# Nanobody substitutions at the surface of YbcV

The binder covers a surface of YbcV, an uncharacterized *Escherichia coli* protein, built mostly from β-strands and their connecting loops. Aromatic and aliphatic side chains lie among polar and charged ones.

Target sequence: MAQVAIFKEIFDQVRKDLNCELFYSELKRHNVSHYIYYLATDNIHIVLENDNTVLIKGLKKVVNVKFSRNTHLIETSYDRLKSREITFQQYRENLAKAGVFRWITNIHEHKRYYYTFDNSLLFTESIQNTTQIFPR

Starting nanobody (VHH): EVQLVESGGGVVQPGGSLRLSCAASGFFNSDYRMYWYRQAAGIERELIARIAMFGFTKYVDSVKGRFTISRDNSENTMYLQMNSLRAEDTGLYYCAARVFDPFTGEESTYWGQGTLVTVSS

This is the structural model for those sequences.
């Protein structure tokens, strides 16, 4: 319970201040190995270096993830989110339409991997300190 | 139903090598992490290596540089390559999987039966 509150605060803080450098440094300081974001449920599953896990239950409405591999829609939606042409909710909906079931943010590798329901890799992102893509 | 079956155990001389396998079945495209544990006589079962879903590995210090965990997703099989074996590596080796269900939020742990490794001269 106390660990859930700590990680909820870290995610809430980056949602307010958009300080992605602090966000990633806080995850690293709390020994986060990686986290998985599930687009359908908005759940965040955090995996620590000692292999303990923390679940942050999503608050958003469930979305349907299509059985699709539309990599073009992923790439265009990614670019439009970065340029602030669409909202995160629009991004989440577009990724679900494109077939993305989950993304995995690997803190050590500085990479994010986007997967279908059946674990096919659709898109890989290199994470920079200024990257503003996080569950929001 | 998730099932894990270890193989590859046996008797080996100090300095020798073995490769353990853990065949997994019954996975339903859930998020999972896989593990090797060992248990020597009179000692608690200890985690020795972990591999996360897409390749991130961790080892305890006593096996670093000697053991390598890997997985073949096409065959749904995890491996432990054990080199430079020592008498203190003797024990029963278990594979385990922690499987997360993204719809219920439940996480379950599954264990194999174990495979015996004996390092003796």
């Amino acid at each position: 319970m106390a660990q859930v509150a700590i990680f909820k605060e870290i995610f809430d803080q980056v949602r307010k201040d958009l300080n992605c450098e602090l966000f990633y440094s806080e995850l690293k300081r709390h020994n986060v190995s990686h986290y998985i974001y599930y687009l359908a449920t908005d759940n965040i599953h955090i995996v620590l270096e000692n292999d303990n896990t923390v679940l942050i239950k999503g608050l958003k409405k469930v979305v349907n993830v299509k059985f699709s591999r539309n990599t073009h829609l992923i790439e265009t939606s990614y670019d439009r989110l970065k340029s602030r042409e669409i909202t995160f909710q629009q991004y989440r909906e577009n990724l679900a339409k494109a077939g993305v079931f989950r993304w995995i943010t690997n803190i050590h590798e500085h990479k994010r991997y986007y997967y279908t329901f059946d674990n096919s890799l659709l898109f890989t992102e290199s994470i920079q300190n200024t990257t503003q893509i996080f569950p929001r | 139903e998730v099932q894990l079956v270890e193989s590859g155990g046996g008797v080996v001389q100090p300095g020798g090598s073995l490769r353990l396998s853990c065949a997994a079945s019954g996975f339903f495209n859930s998020d999972y992490r896989m593990y090797w544990y060992r248990q020597a006589a009179g000692i608690e079962r200890e985690l020795i290596a972990r591999i996360a879903m897409f390749g991130f590995t961790k080892y305890v210090d006593s096996v670093k540089g000697r053991f390598t965990i890997s997985r073949d997703n096409s065959e749904n099989t995890m491996y432990l390559q054990m080199n430079s074996l020592r008498a203190e590596d003797t024990g029963l080796y278990y594979c385990a999987a922690r499987v997360f269900d993204p719809f219920t939020g439940e996480e379950s742990t599954y264990w194999g039966q174990g495979t015996l490794v004996t390092v003796s001269s």

All structures here are predicted, and the rankings are computed from them rather than measured. Numbering is sequential along each chain, not by an antibody scheme, and residues belong to the binder unless assigned to the target. Each candidate is compared with the parent sequence, the best design so far.

## F54D/T109D

F54 in CDR2 rests against target I104 and Y115, while T109 in CDR3 makes no lasting contact. The candidate scores below the parent sequence. D54 meets target I104 and Y113 and hydrogen-bonds to target N106. Charge on a nonpolar patch is the likelier cost, though the substitutions are not separated.

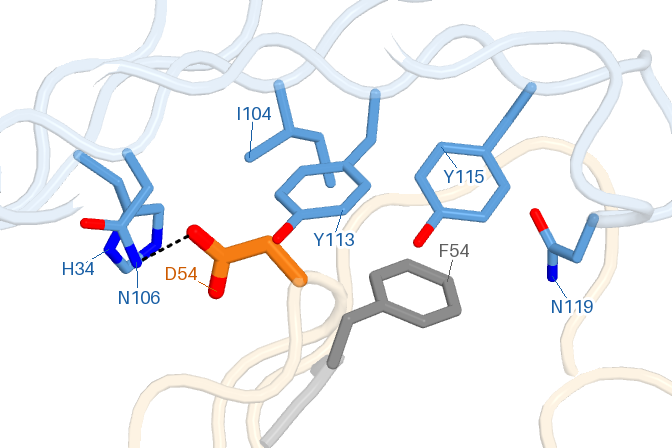
F54D near target I104, N106 and Y115, with the old side chain gray, the new one orange and target residues blue. Dashes in these pictures mark polar contacts in a single prediction; the discussion ignores those that don't recur across predictions.

## F100N/G105Y

In CDR3, F100 lies against target Y38, H45 and L55, and G105 grazes that same leucine. This pair ranks lower. No reliable pose emerges, so contacts cannot explain the result or assign it to either substitution.

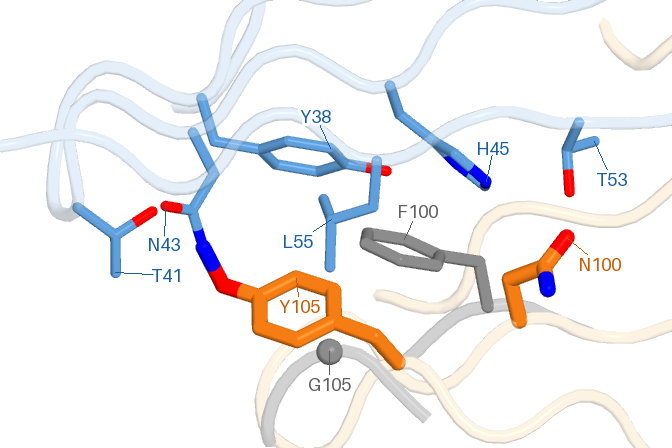
F100N/G105Y with target Y38, H45 and L55.

## F28I/A52Y

F28 in CDR1 has no stable partner, and A52 in CDR2 only brushes target H34. The candidate scores far above the parent sequence and replaces it. Y52 packs against target H34 and hydrogen-bonds to target D51, while the I28 backbone bonds to target N119. Tyrosine plausibly fills space that alanine leaves empty, although both substitutions may contribute.

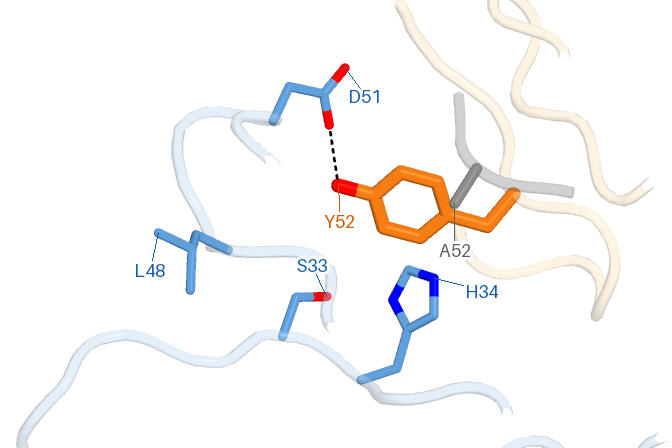
A52Y beside target H34 and D51.

## F54L

F54 now contacts target H34, I104, N106 and Y113. Leucine ranks about level, and the parent sequence stays. L54 keeps all of these partners but the histidine, suggesting that nonpolar bulk can serve here without an aromatic ring.

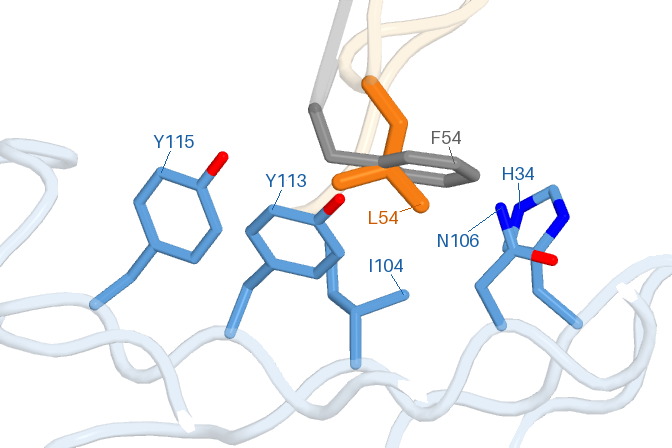
F54L among target H34, I104, N106 and Y113.

## Y52T

Y52 links target H34 and D51. With threonine, the design scores below the parent sequence. T52 scarcely reaches the histidine, the bond to the aspartate disappears, and the pose shifts. Threonine is probably too short to span the gap.

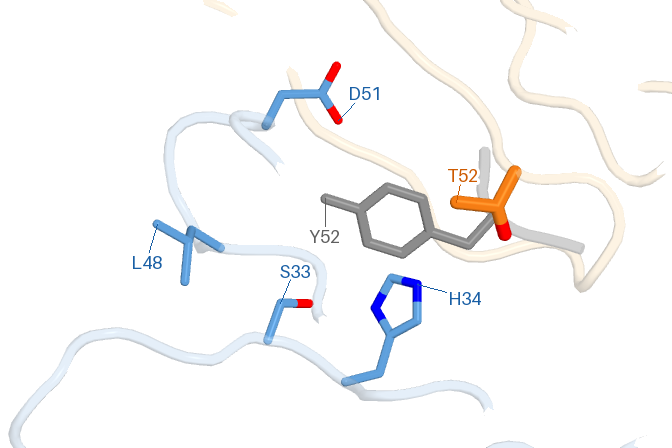
Y52T with target H34 and D51.

## D31Q/P102W

D31 in CDR1 touches target I36 and hydrogen-bonds to target Y38; P102 in CDR3 sits against target Y38 and F101. The candidate ranks lower. Q31 turns to target R102, F117 and N119, and W102 adds target T41, N43 and F117, but Y35 loses its hold on target D51. The larger side chains may gain their contacts at the expense of the fit elsewhere.

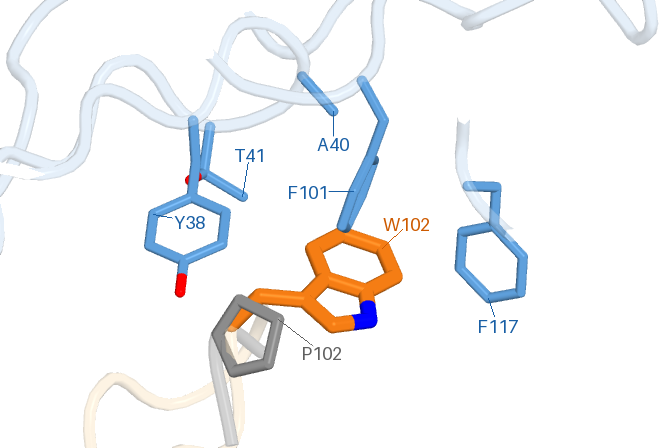
P102W near target Y38, T41, F101 and F117.

## Y52L

Y52 offers packing to target H34 and a hydrogen bond to target D51. Leucine scores far below the parent sequence. It retains the packing but has no hydroxyl, and R33 and Y35 also lose their bonds to target D51. Nonpolar contact alone appears insufficient here.

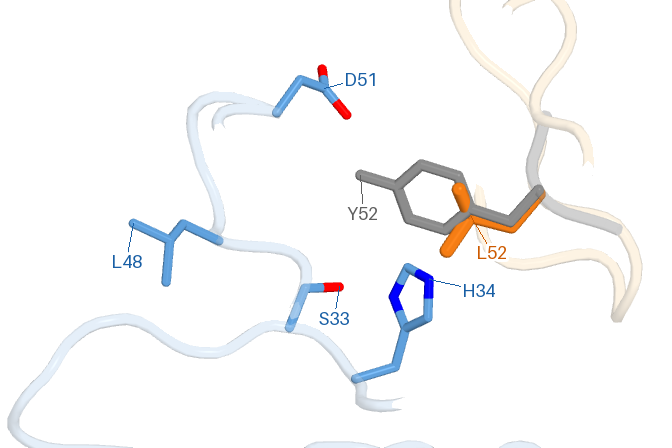
Y52L beside target H34 and D51.

## F27Q/R98Y

F27 in CDR1 has no consistent contact, whereas R98 in CDR3 forms a salt bridge with target D51 and bonds to its backbone. The pair ranks far lower. Y98 engages target H45 and T53 instead, and R33 also loses its salt bridge. Weaker charge pairing around target D51 is a likely cause, though F27Q may share the cost.

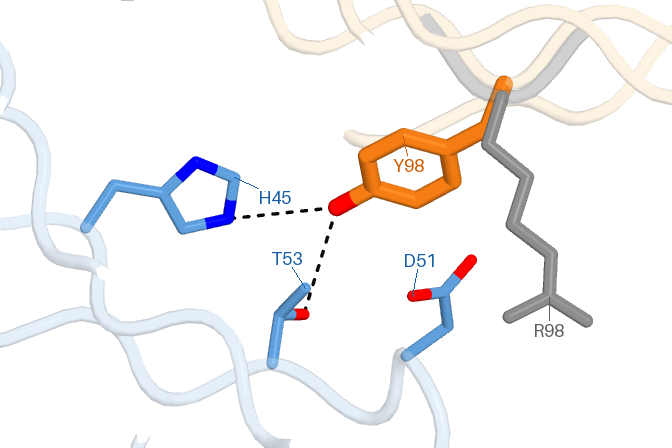
R98Y with target H45, D51 and T53.

## Y52S

Serine replaces the tyrosine that reaches target H34 and D51. This candidate scores far below the parent sequence. S52 makes no persistent contact. Taken with threonine and leucine, it suggests that the position needs reach, packing and a hydrogen-bond donor together.

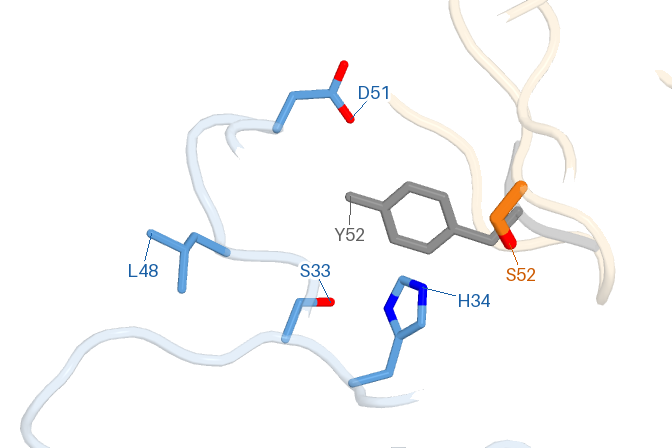
Y52S near target H34 and D51.

## F54D

Here F54, which lies against target H34, I104, N106 and Y113, changes alone. The design ranks far lower. D54 still touches target H34 and I104 and bonds to target N106, but leaves target Y113. One hydrogen bond probably cannot repay the cost of stripping water from a carboxylate.

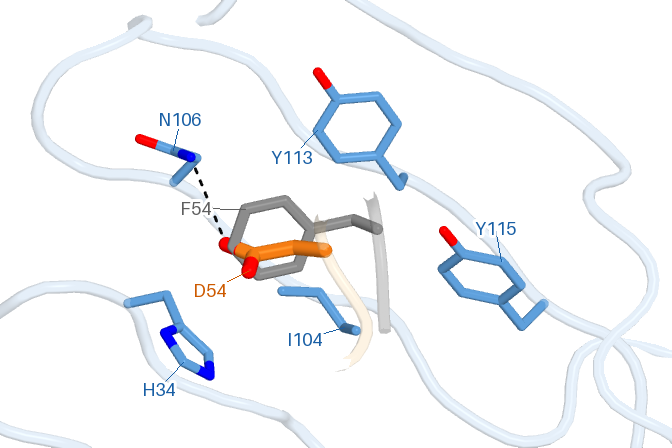
F54D among target H34, I104, N106 and Y113.

## G105L

G105 in CDR3 makes only glancing contact with target L55. Leucine scores above the parent sequence and is carried forward. L105 settles against target L55 and K57, and nearby F103 gains target F117. The new side chain likely covers nonpolar surface that glycine leaves exposed, perhaps including the lysine's hydrocarbon stem.

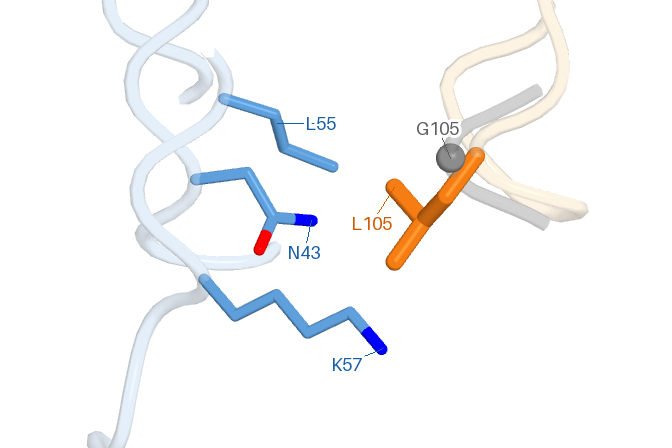
G105L beside target N43, L55 and K57.

## R50N/E107L

R50 in CDR2 forms a salt bridge with target D51, while E107 in CDR3 skims target H45 and T53. The candidate ranks far lower. Binder N50 hardly reaches target D51, and L107 remains peripheral. Losing the salt bridge is the simplest explanation, but neither substitution is tested alone.

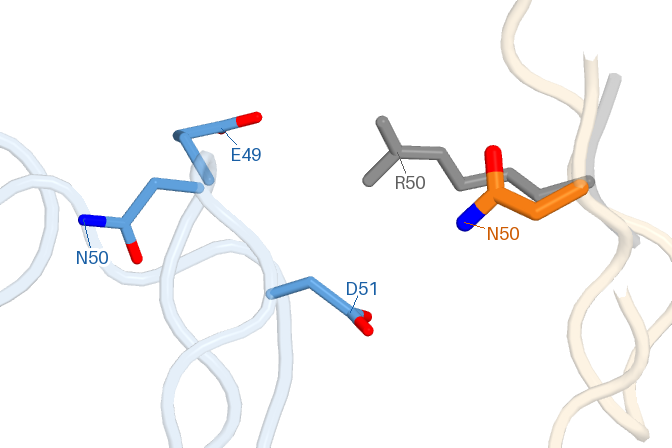
R50N facing target E49, N50 and D51.

## D31Y/M53V

D31 touches target I36 and now bonds to target H45; M53 in CDR2 contacts target I104, Y115 and N119. The pair ranks slightly higher and becomes the parent sequence. Y31 bonds to target H34 and covers target I36 and I104, while the smaller V53 makes little contact. This trade does not clearly explain the small gain.

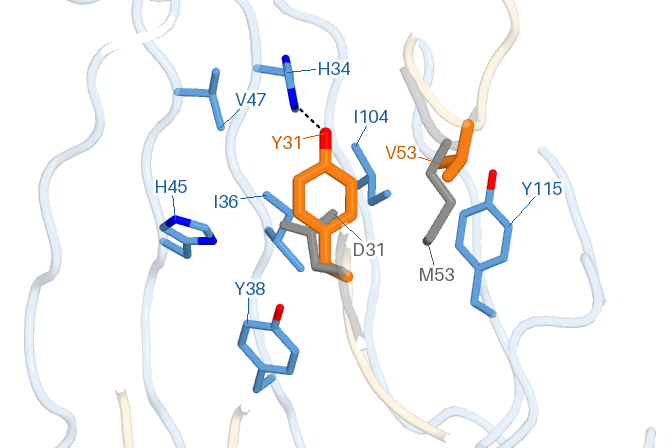
D31Y/M53V with target H34, I36, I104 and Y115.

## N29M/F54I

N29 in CDR1 rests on target F117 and bonds through its backbone to target R102. F54 contacts target H34, I104, N106 and Y113. The candidate scores far below the parent sequence. M29 has no steady partner, and both I54 and Y31 lose target H34. Since leucine is tolerated at position 54, a disturbed CDR1 may be responsible, although β-branched isoleucine could also fit poorly.

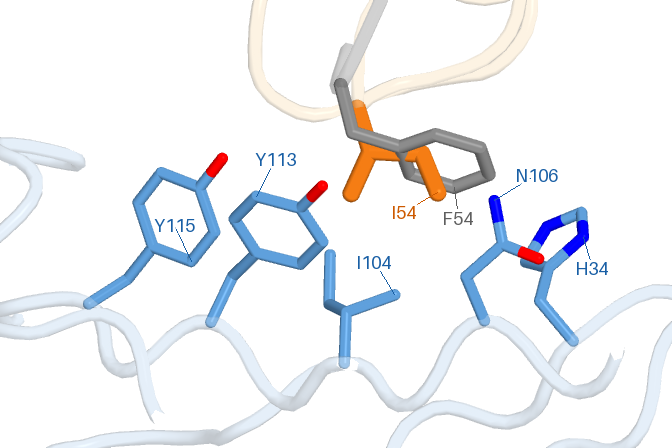
F54I among target H34, I104, N106 and Y113.

## Y31D

This reversal keeps V53 but removes the tyrosine touching target H34, I36 and I104. It scores about the same, so Y31 stays. D31 forms a salt bridge with target R102, which may offset the lost packing. The earlier slight gain therefore cannot be credited to tyrosine alone.

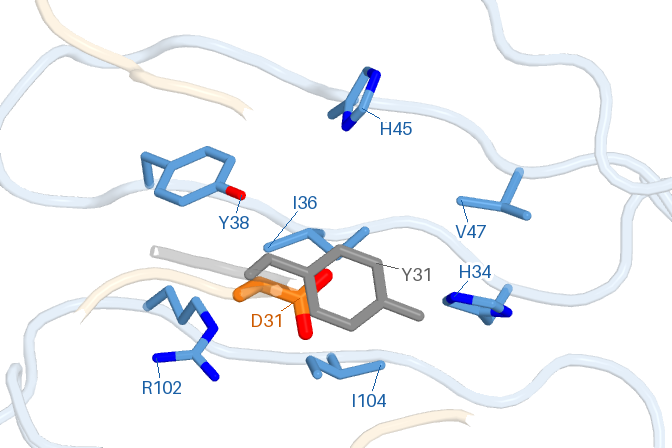
Y31D near target H34, I36, R102 and I104.

## S30D

S30 in CDR1 bonds through its backbone to target N119. Aspartate ranks alongside the parent sequence and is not kept. D30 adds a hydrogen bond to target Y38 and a salt bridge with target R102, but R98 loses its salt bridge and F27 its backbone bond. These changes may cancel.

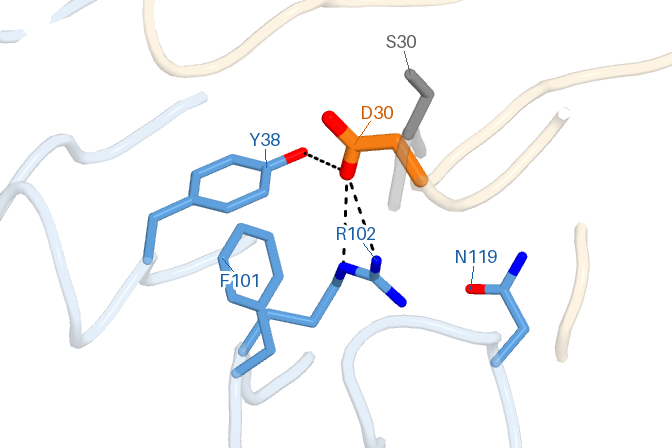
S30D with target Y38, R102 and N119.

## The resulting design

The best design overall carries F28I/D31Y/A52Y/M53V/G105L. It ranks far higher than the start, and its interface is confidently predicted.

Final sequence: EVQLVESGGGVVQPGGSLRLSCAASGFINSYYRMYWYRQAAGIERELIARIYVFGFTKYVDSVKGRFTISRDNSENTMYLQMNSLRAEDTGLYYCAARVFDPFTLEESTYWGQGTLVTVSS

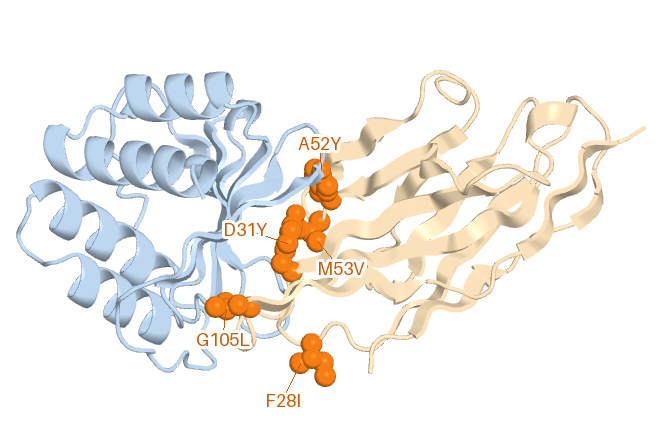
The final complex, with the target pale blue, the binder pale orange and side chains that differ from the start as orange spheres.

## What YbcV wants from a binder

The predictions favor surrounding target D51 with positive charges and hydrogen-bond donors, supplied by binder R33, R50, R98, Y35 and Y52. Position 52 prefers tyrosine, which also packs against target H34.

They also favor nonpolar side chains around this polar cluster: phenylalanine or leucine at position 54 against target I104 and Y113, and leucine at 105 against target L55. F100, P102 and F103 cover the patch around target Y38 and F101, and N29 helps seat CDR1, though none is tested alone. Positions 30 and 31 are more permissive, and each accepts aspartate.

For predicted binding, avoid aspartate at 54 and short or purely aliphatic residues at 52. Be wary of replacing N29, R50, R98, F100 or P102, since each paired substitution that does so ranks lower, sometimes despite new contacts.